# Side-chain chemistry at a nanobody interface with a bacterial regulator

The site examined here mixes greasy helical surfaces with charged side chains and an exposed β-strand edge. A binder must bury the first without stranding the polar groups beside them. The target is a putative transcriptional regulator from Oxalobacteraceae, or possibly one domain of it, and the binder is a nanobody. All structures and binding effects below are model predictions, not experimental findings.

Target sequence: MKPMKFGIATVAEQRARSLAIAAGARQRMPGEPDVWFPSISALASVLSDENMALLRCIREAKPESMKELARLAGKQESNVSRSLHTMQEYGLVRLVKTGRTVKPEVAVSEVTLSLPC

Starting nanobody: QVQLQESGGGLVQAGGSLRLSCATSTHLSSLLLVAWFRQAPGKEREFVAVLLLSDGRTDYANSVKNRFTISRDNAKNTVYLQMNSLKPEDTAVYYCAAIRKLRFGAFLPGGFNWGQGTQVTVSS

Structure prediction before any mutation:
């Protein structure tokens, strides 16, 4: 497991950063965020109370499948699956195939947020 | 992962035109940007053009400004590079690259997906 850093940057700032990276003259500095969200609202859609509860459940109960996680969380499996795939997209969760089942695992030790104030 | 396939390269005389295509494995609406780069033998890869898919803004390297045009066809999930008034110094392997938009609009820095490249050769 590894730590992860999130940041907030406007669409315009991210475009400028992306153009610099695309131009090959980019310098991604050590300690920069791993993920940049356009707003706090967007970040909160990923780090929602619901998703944080799922992460805690995975860490504590170590379910062997998405079906077991859904049962423990009191949620429909389809909704849990959607949440987990979103969180995997962001590197918060790893979905490991074991035969015919998929085991969710927490992929991060901590998440920090870098906000310009 | 987004897969990118370039096509349309070839040999052309100076002053001629060529249109490169970059077919993507996903809808263009799922991408943040698509860019073209080129690399001549013995040189570093250099930026050519970029299309920001959310608002359609474009930008170009000075060396190709007013000669090259980047565009898109959403129905075909394809981005184009129209290259006019070609010069021998435009000879290079041309690569397309894309950054995928994540759910809720976030970015992964360095999350470029690259095509395999297509050769453009401009004879004098």

Numbering is sequential along each chain and follows no antibody scheme. Every mutation is in the nanobody, and each mutant is built on and compared with the reference, the best design up to that point.

## 1. F107Y

The predicted interface of F107Y is better than that of the reference. This CDR3 position lies against target Q14 and pairs, backbone to backbone, with target W36. Tyrosine keeps both contacts, adds a hydrogen bond involving the Q14 backbone and reaches target R15. A hydroxyl plausibly suits this polar neighbourhood, and the mutation is carried forward.

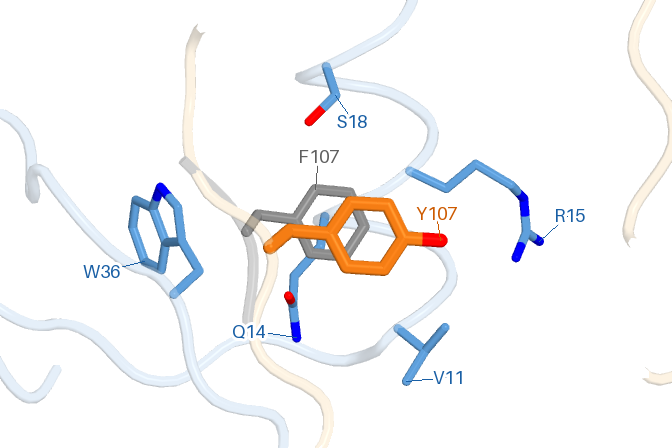
F107Y near target Q14, R15 and W36, with the old side chain gray, the new one orange and target residues blue. Only one of the repeated predictions is pictured each time, with dashes for its possible hydrogen bonds; some don't hold up in repeat predictions, and the text doesn't count them.

## 2. L102N

By the model's reckoning, L102N is a far weaker binder than the reference. The CDR3 leucine rests against target E89 and Y90, whereas the mutant cannot be placed reliably on the target. A shorter, polar amide is presumably a poor substitute for hydrocarbon beside the tyrosine ring, so leucine stays.

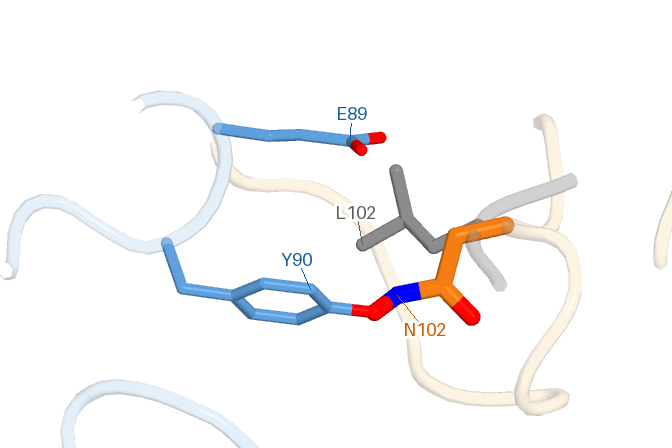
L102N beside target E89 and Y90.

## 3. A106T

Carrying A106T, the nanobody is predicted to be a weaker binder than the reference. Both residues touch target F37 and Y90, but with threonine the backbone hydrogen bond between binder R103 and target Y90 disappears, while binder F104 moves against that tyrosine. The branched side chain may nudge CDR3 out of place. Alanine is retained.

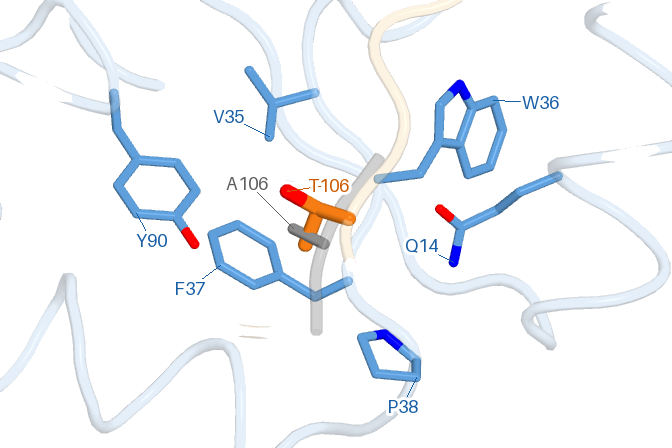
A106T near target F37 and Y90.

## 4. L33R

With L33R in place, the nanobody is expected to bind far worse. The CDR1 leucine lies against target R15, and the mutant has no dependable binding geometry. Exchanging a nonpolar neighbour for a second positive charge probably causes repulsion, and the mutation is discarded.

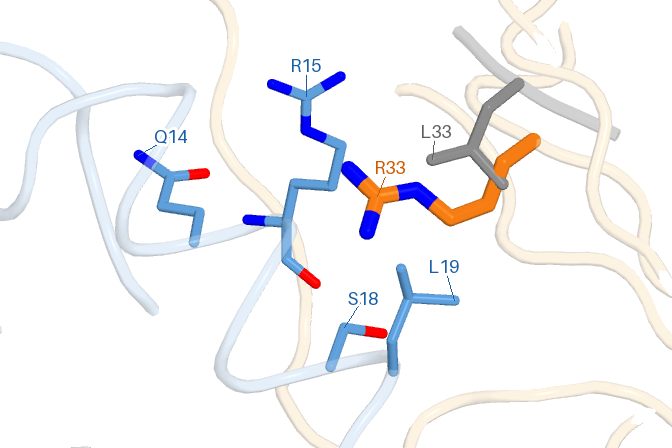
L33R near target R15 and L19.

## 5. L52R, R100K and F104W

The predicted outcome of L52R, R100K and F104W together is a large loss of binding. In the reference, CDR2 residue L52 touches target R15; in CDR3, R100 forms a salt bridge with target E89 and F104 covers target A42, S45 and V46. The mutant yields no trustworthy complex. Arginine facing R15 is a plausible liability, but this combination cannot apportion blame, and all three are dropped.

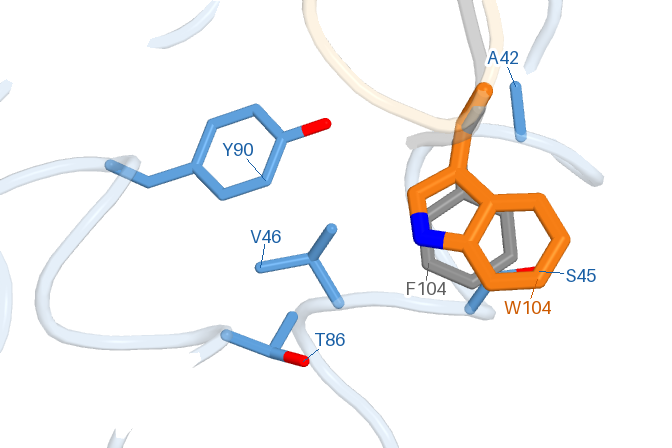
F104W near target A42, S45 and V46.

## 6. L108R

Versus the reference, L108R is predicted to bind better. The CDR3 leucine leans on target V35, while arginine instead hydrogen-bonds to the backbone of target E89. Binder R103 also gains a backbone hydrogen bond with E89. A long hydrogen-bond donor seems well suited to the carbonyls at this helix end, and the mutant becomes the reference.

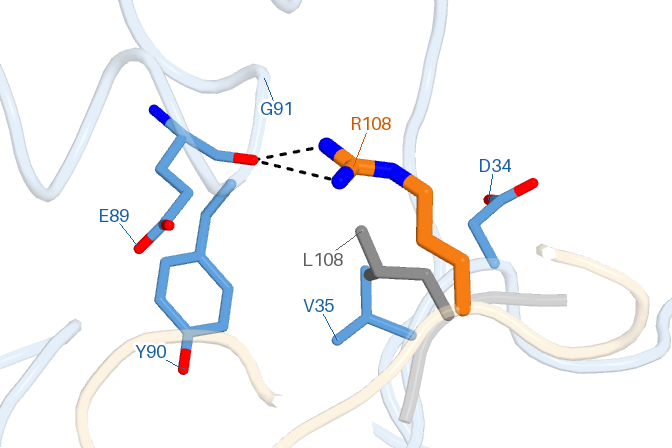
L108R with target V35, E89 and Y90.

## 7. R103P, Y107T and P109S

The modelled interface with R103P, Y107T and P109S improves on the reference. R103 hydrogen-bonds to target T86 but sits near the like-charged target R82; proline removes that charge and nestles against target T86, E89 and Y90. T107 trades ring packing for a hydrogen bond to target Q14, preserving the pairing with target W36.

P109 only rests on W36, whereas serine hydrogen-bonds to target R28 and pairs with the backbone of target D34, plausibly through the amide hydrogen that proline lacks. All three CDR3 mutations are kept, although their contributions cannot be separated.

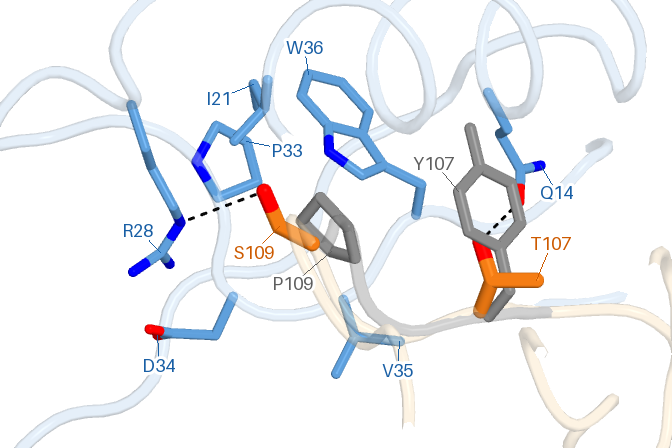
P109S and Y107T with target Q14, R28, D34 and W36.

## 8. I99V

By the model's reckoning, I99V binds about as well as the reference. Either side chain at this CDR3 position merely grazes target S18, so the missing methyl group has little to do at the interface. The reference is unchanged.

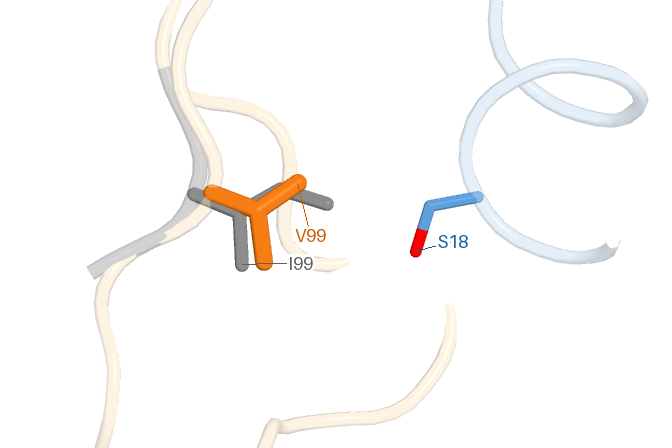
I99V near target S18.

## 9. L32F, R57S and I99V

Carrying L32F, R57S and I99V, the nanobody is expected to be a stronger binder. In CDR1, L32 scarcely reaches target V11 and R15, but phenylalanine lies against both and against target Q14. In CDR2, serine removes a positive charge from beside R15. Since I99V alone makes little predicted difference, the gain likely reflects fuller packing, relieved repulsion or both. All three are carried forward.

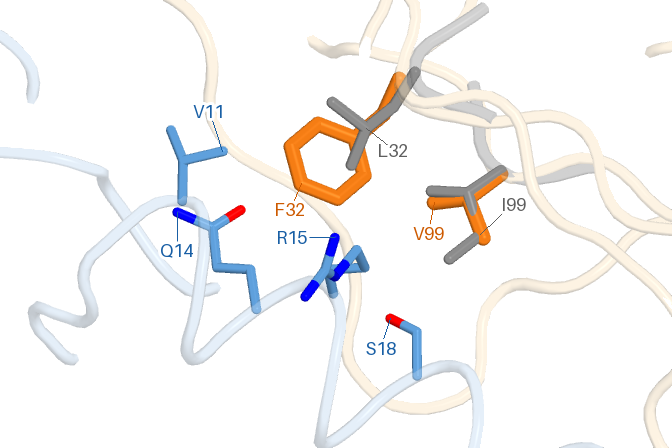
L32F and I99V with target V11, Q14, R15 and S18.

## 10. T107R

With T107R in place, the nanobody is predicted to bind less well than the reference. Arginine keeps the pairing with target W36 and hydrogen-bonds to target S18 as well as Q14. However, it approaches target R17, and binder F32 loses contact with target R15. Repulsion and disturbed packing may outweigh the extra bonds, so threonine remains.

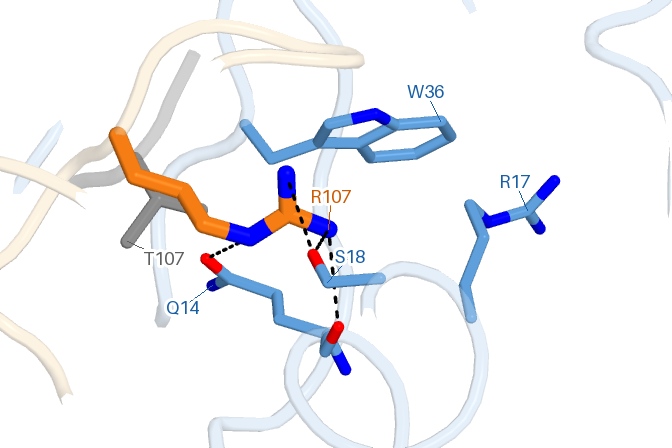
T107R among target Q14, R17, S18 and W36.

## 11. L102I, P103T and F104S

The computed outcome of L102I, P103T and F104S is a large loss of binding. Isoleucine preserves the contacts with target E89 and Y90. Threonine keeps the backbone hydrogen bond to Y90 but loses proline's packing, and serine gives up target V46 while hydrogen-bonding to target S45. Reduced nonpolar burial probably explains the loss, though no single mutation is isolated. None is adopted.

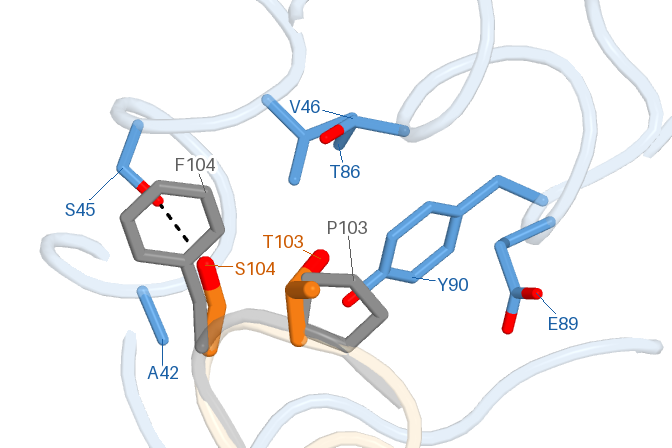
F104S and P103T with target S45, V46, T86 and Y90.

## 12. L52Q

Versus the reference, L52Q is expected to bind better. Leucine at this stage touches only target V11. Glutamine keeps that contact and hydrogen-bonds to target R15, against which binder V50 now also settles. A neutral amide can accept a hydrogen bond from arginine without adding charge, which plausibly explains the gain. This mutant becomes the reference.

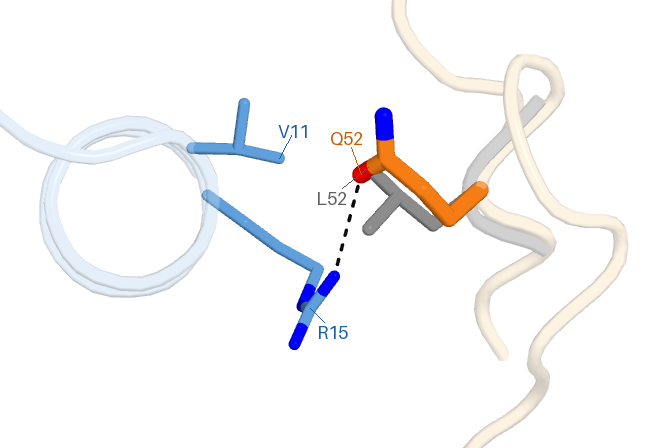
L52Q beside target V11 and R15.

## 13. G110N

The predicted interface of G110N is about equal to that of the reference. Neither residue at this CDR3 position makes lasting contact with the target. Neighbouring S109 exchanges its hydrogen bond to target R28 for bonds to target P33 and W36, apparently an even trade. Glycine stays.

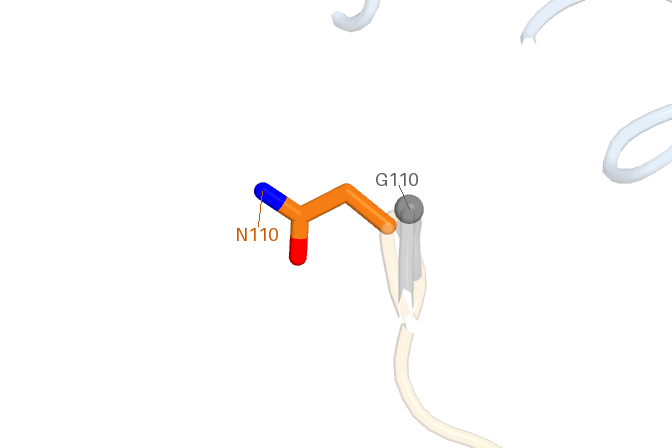
G110N, with no target residue close enough to be drawn.

## 14. G105R

By the model's reckoning, G105R is a weaker binder than the reference. The CDR3 glycine only brushes target Q14 and P38, while arginine rests on P38. That added contact does not explain the loss; the loop may need glycine's backbone freedom. The mutation is set aside.

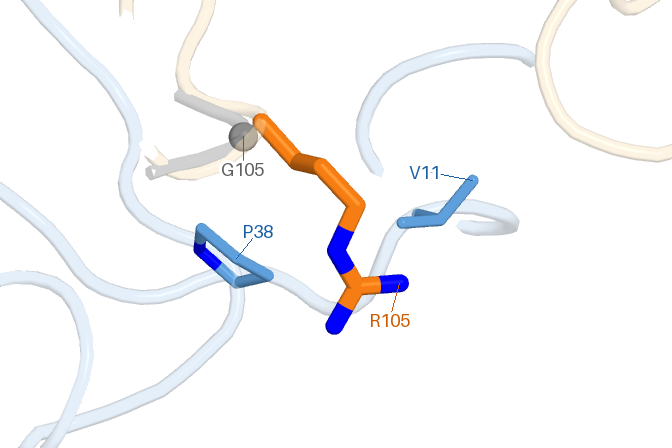
G105R near target V11 and P38.

## 15. F104W

Carrying F104W alone, the nanobody is predicted to bind much as the reference does. Tryptophan covers the same target residues as phenylalanine, A42, S45 and V46, so the patch appears to accept either ring. This points to L52R or R100K as the trouble in mutant 5, although the background has since changed. Phenylalanine is retained.

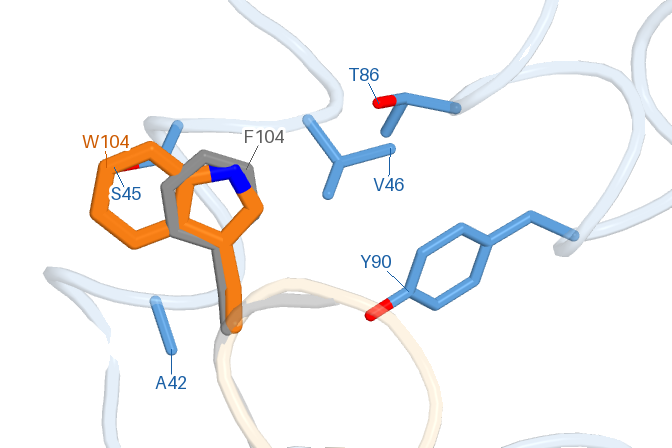
F104W against target A42, S45 and V46.

## 16. V50A, R108H and S109W

With V50A, R108H and S109W in place, the nanobody is predicted to bind worse. In CDR2, alanine keeps target L19 but no longer reaches R15. Histidine loses arginine's hydrogen bonds to the backbone of target E89 and Y90. Tryptophan gives up the hydrogen bond to target R28, but makes one to target E32 and extends to target I21 and Q27. These additions apparently fail to offset the losses, and the set is dropped.

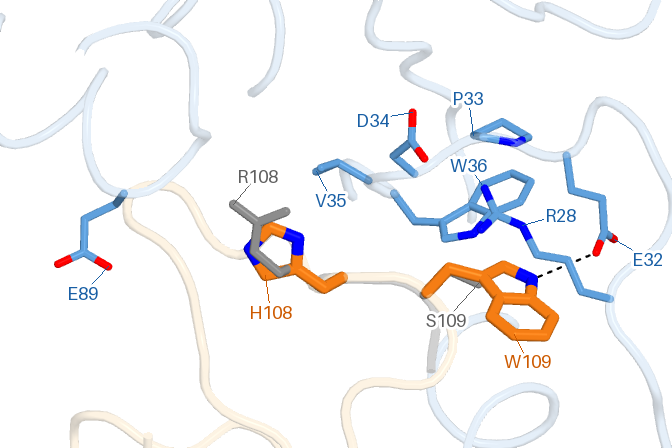
S109W and R108H with target R28, E32, D34 and E89.

## 17. Q52V

The predicted outcome of Q52V is a loss of binding. Valine touches target R15 but cannot hydrogen-bond to it. The contact with target V11 disappears, as does that between binder V50 and R15. This supports the inference that glutamine's reach and polarity matter, and glutamine is kept.

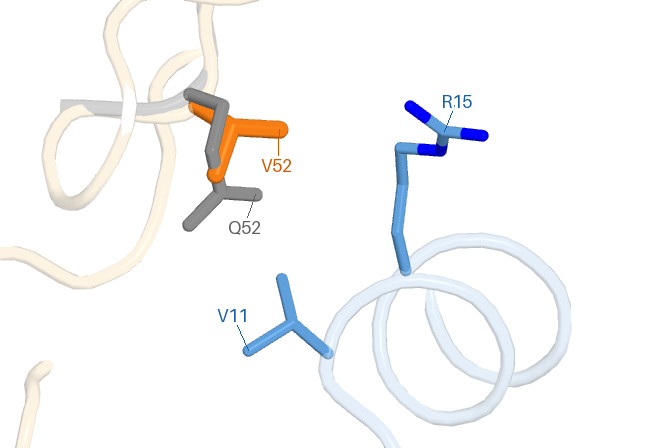
Q52V beside target V11 and R15.

## What the target asks of a binder

The best design overall is mutant 12, which carries L32F, L52Q, R57S, I99V, R103P, F107T, L108R and P109S. Its interface is modelled with confidence, and it is predicted to bind far better than the starting nanobody.

Final nanobody: QVQLQESGGGLVQAGGSLRLSCATSTHLSSLFLVAWFRQAPGKEREFVAVLQLSDGSTDYANSVKNRFTISRDNAKNTVYLQMNSLKPEDTAVYYCAAVRKLPFGATRSGGFNWGQGTQVTVSS

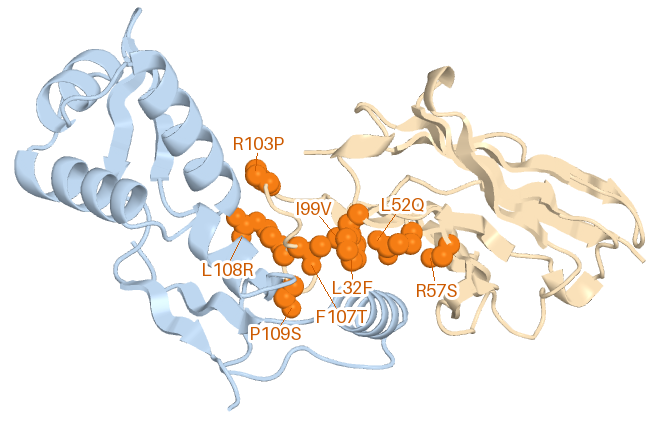
The final complex, with the target pale blue, the binder pale orange and side chains that differ from the start shown as orange spheres.

The predictions favor a CDR3 that combines nonpolar packing with well-placed hydrogen bonds. Binder L102 and P103 cover target E89 and Y90, an aromatic ring at 104 covers target A42, S45 and V46, and positions 105 and 106 are best left small. Binder T107 and S109 pair with the backbone of target W36 and D34, while their hydroxyls suit target Q14 and R28. Arginine belongs near target E89, where R100 forms a salt bridge and R108 bonds to the backbone.

Around target V11, Q14 and R15, the predictions favor uncharged partners: F32, L33 and V50 for packing, and Q52 as a hydrogen-bond acceptor. Nonpolar framework residues, including binder F37, F47 and W114, complete the interface over target L19, A22 and A23. The changes to avoid are positive charge near target R15 or R17, small polar replacements across positions 102 to 104, and added bulk at 105 or 106.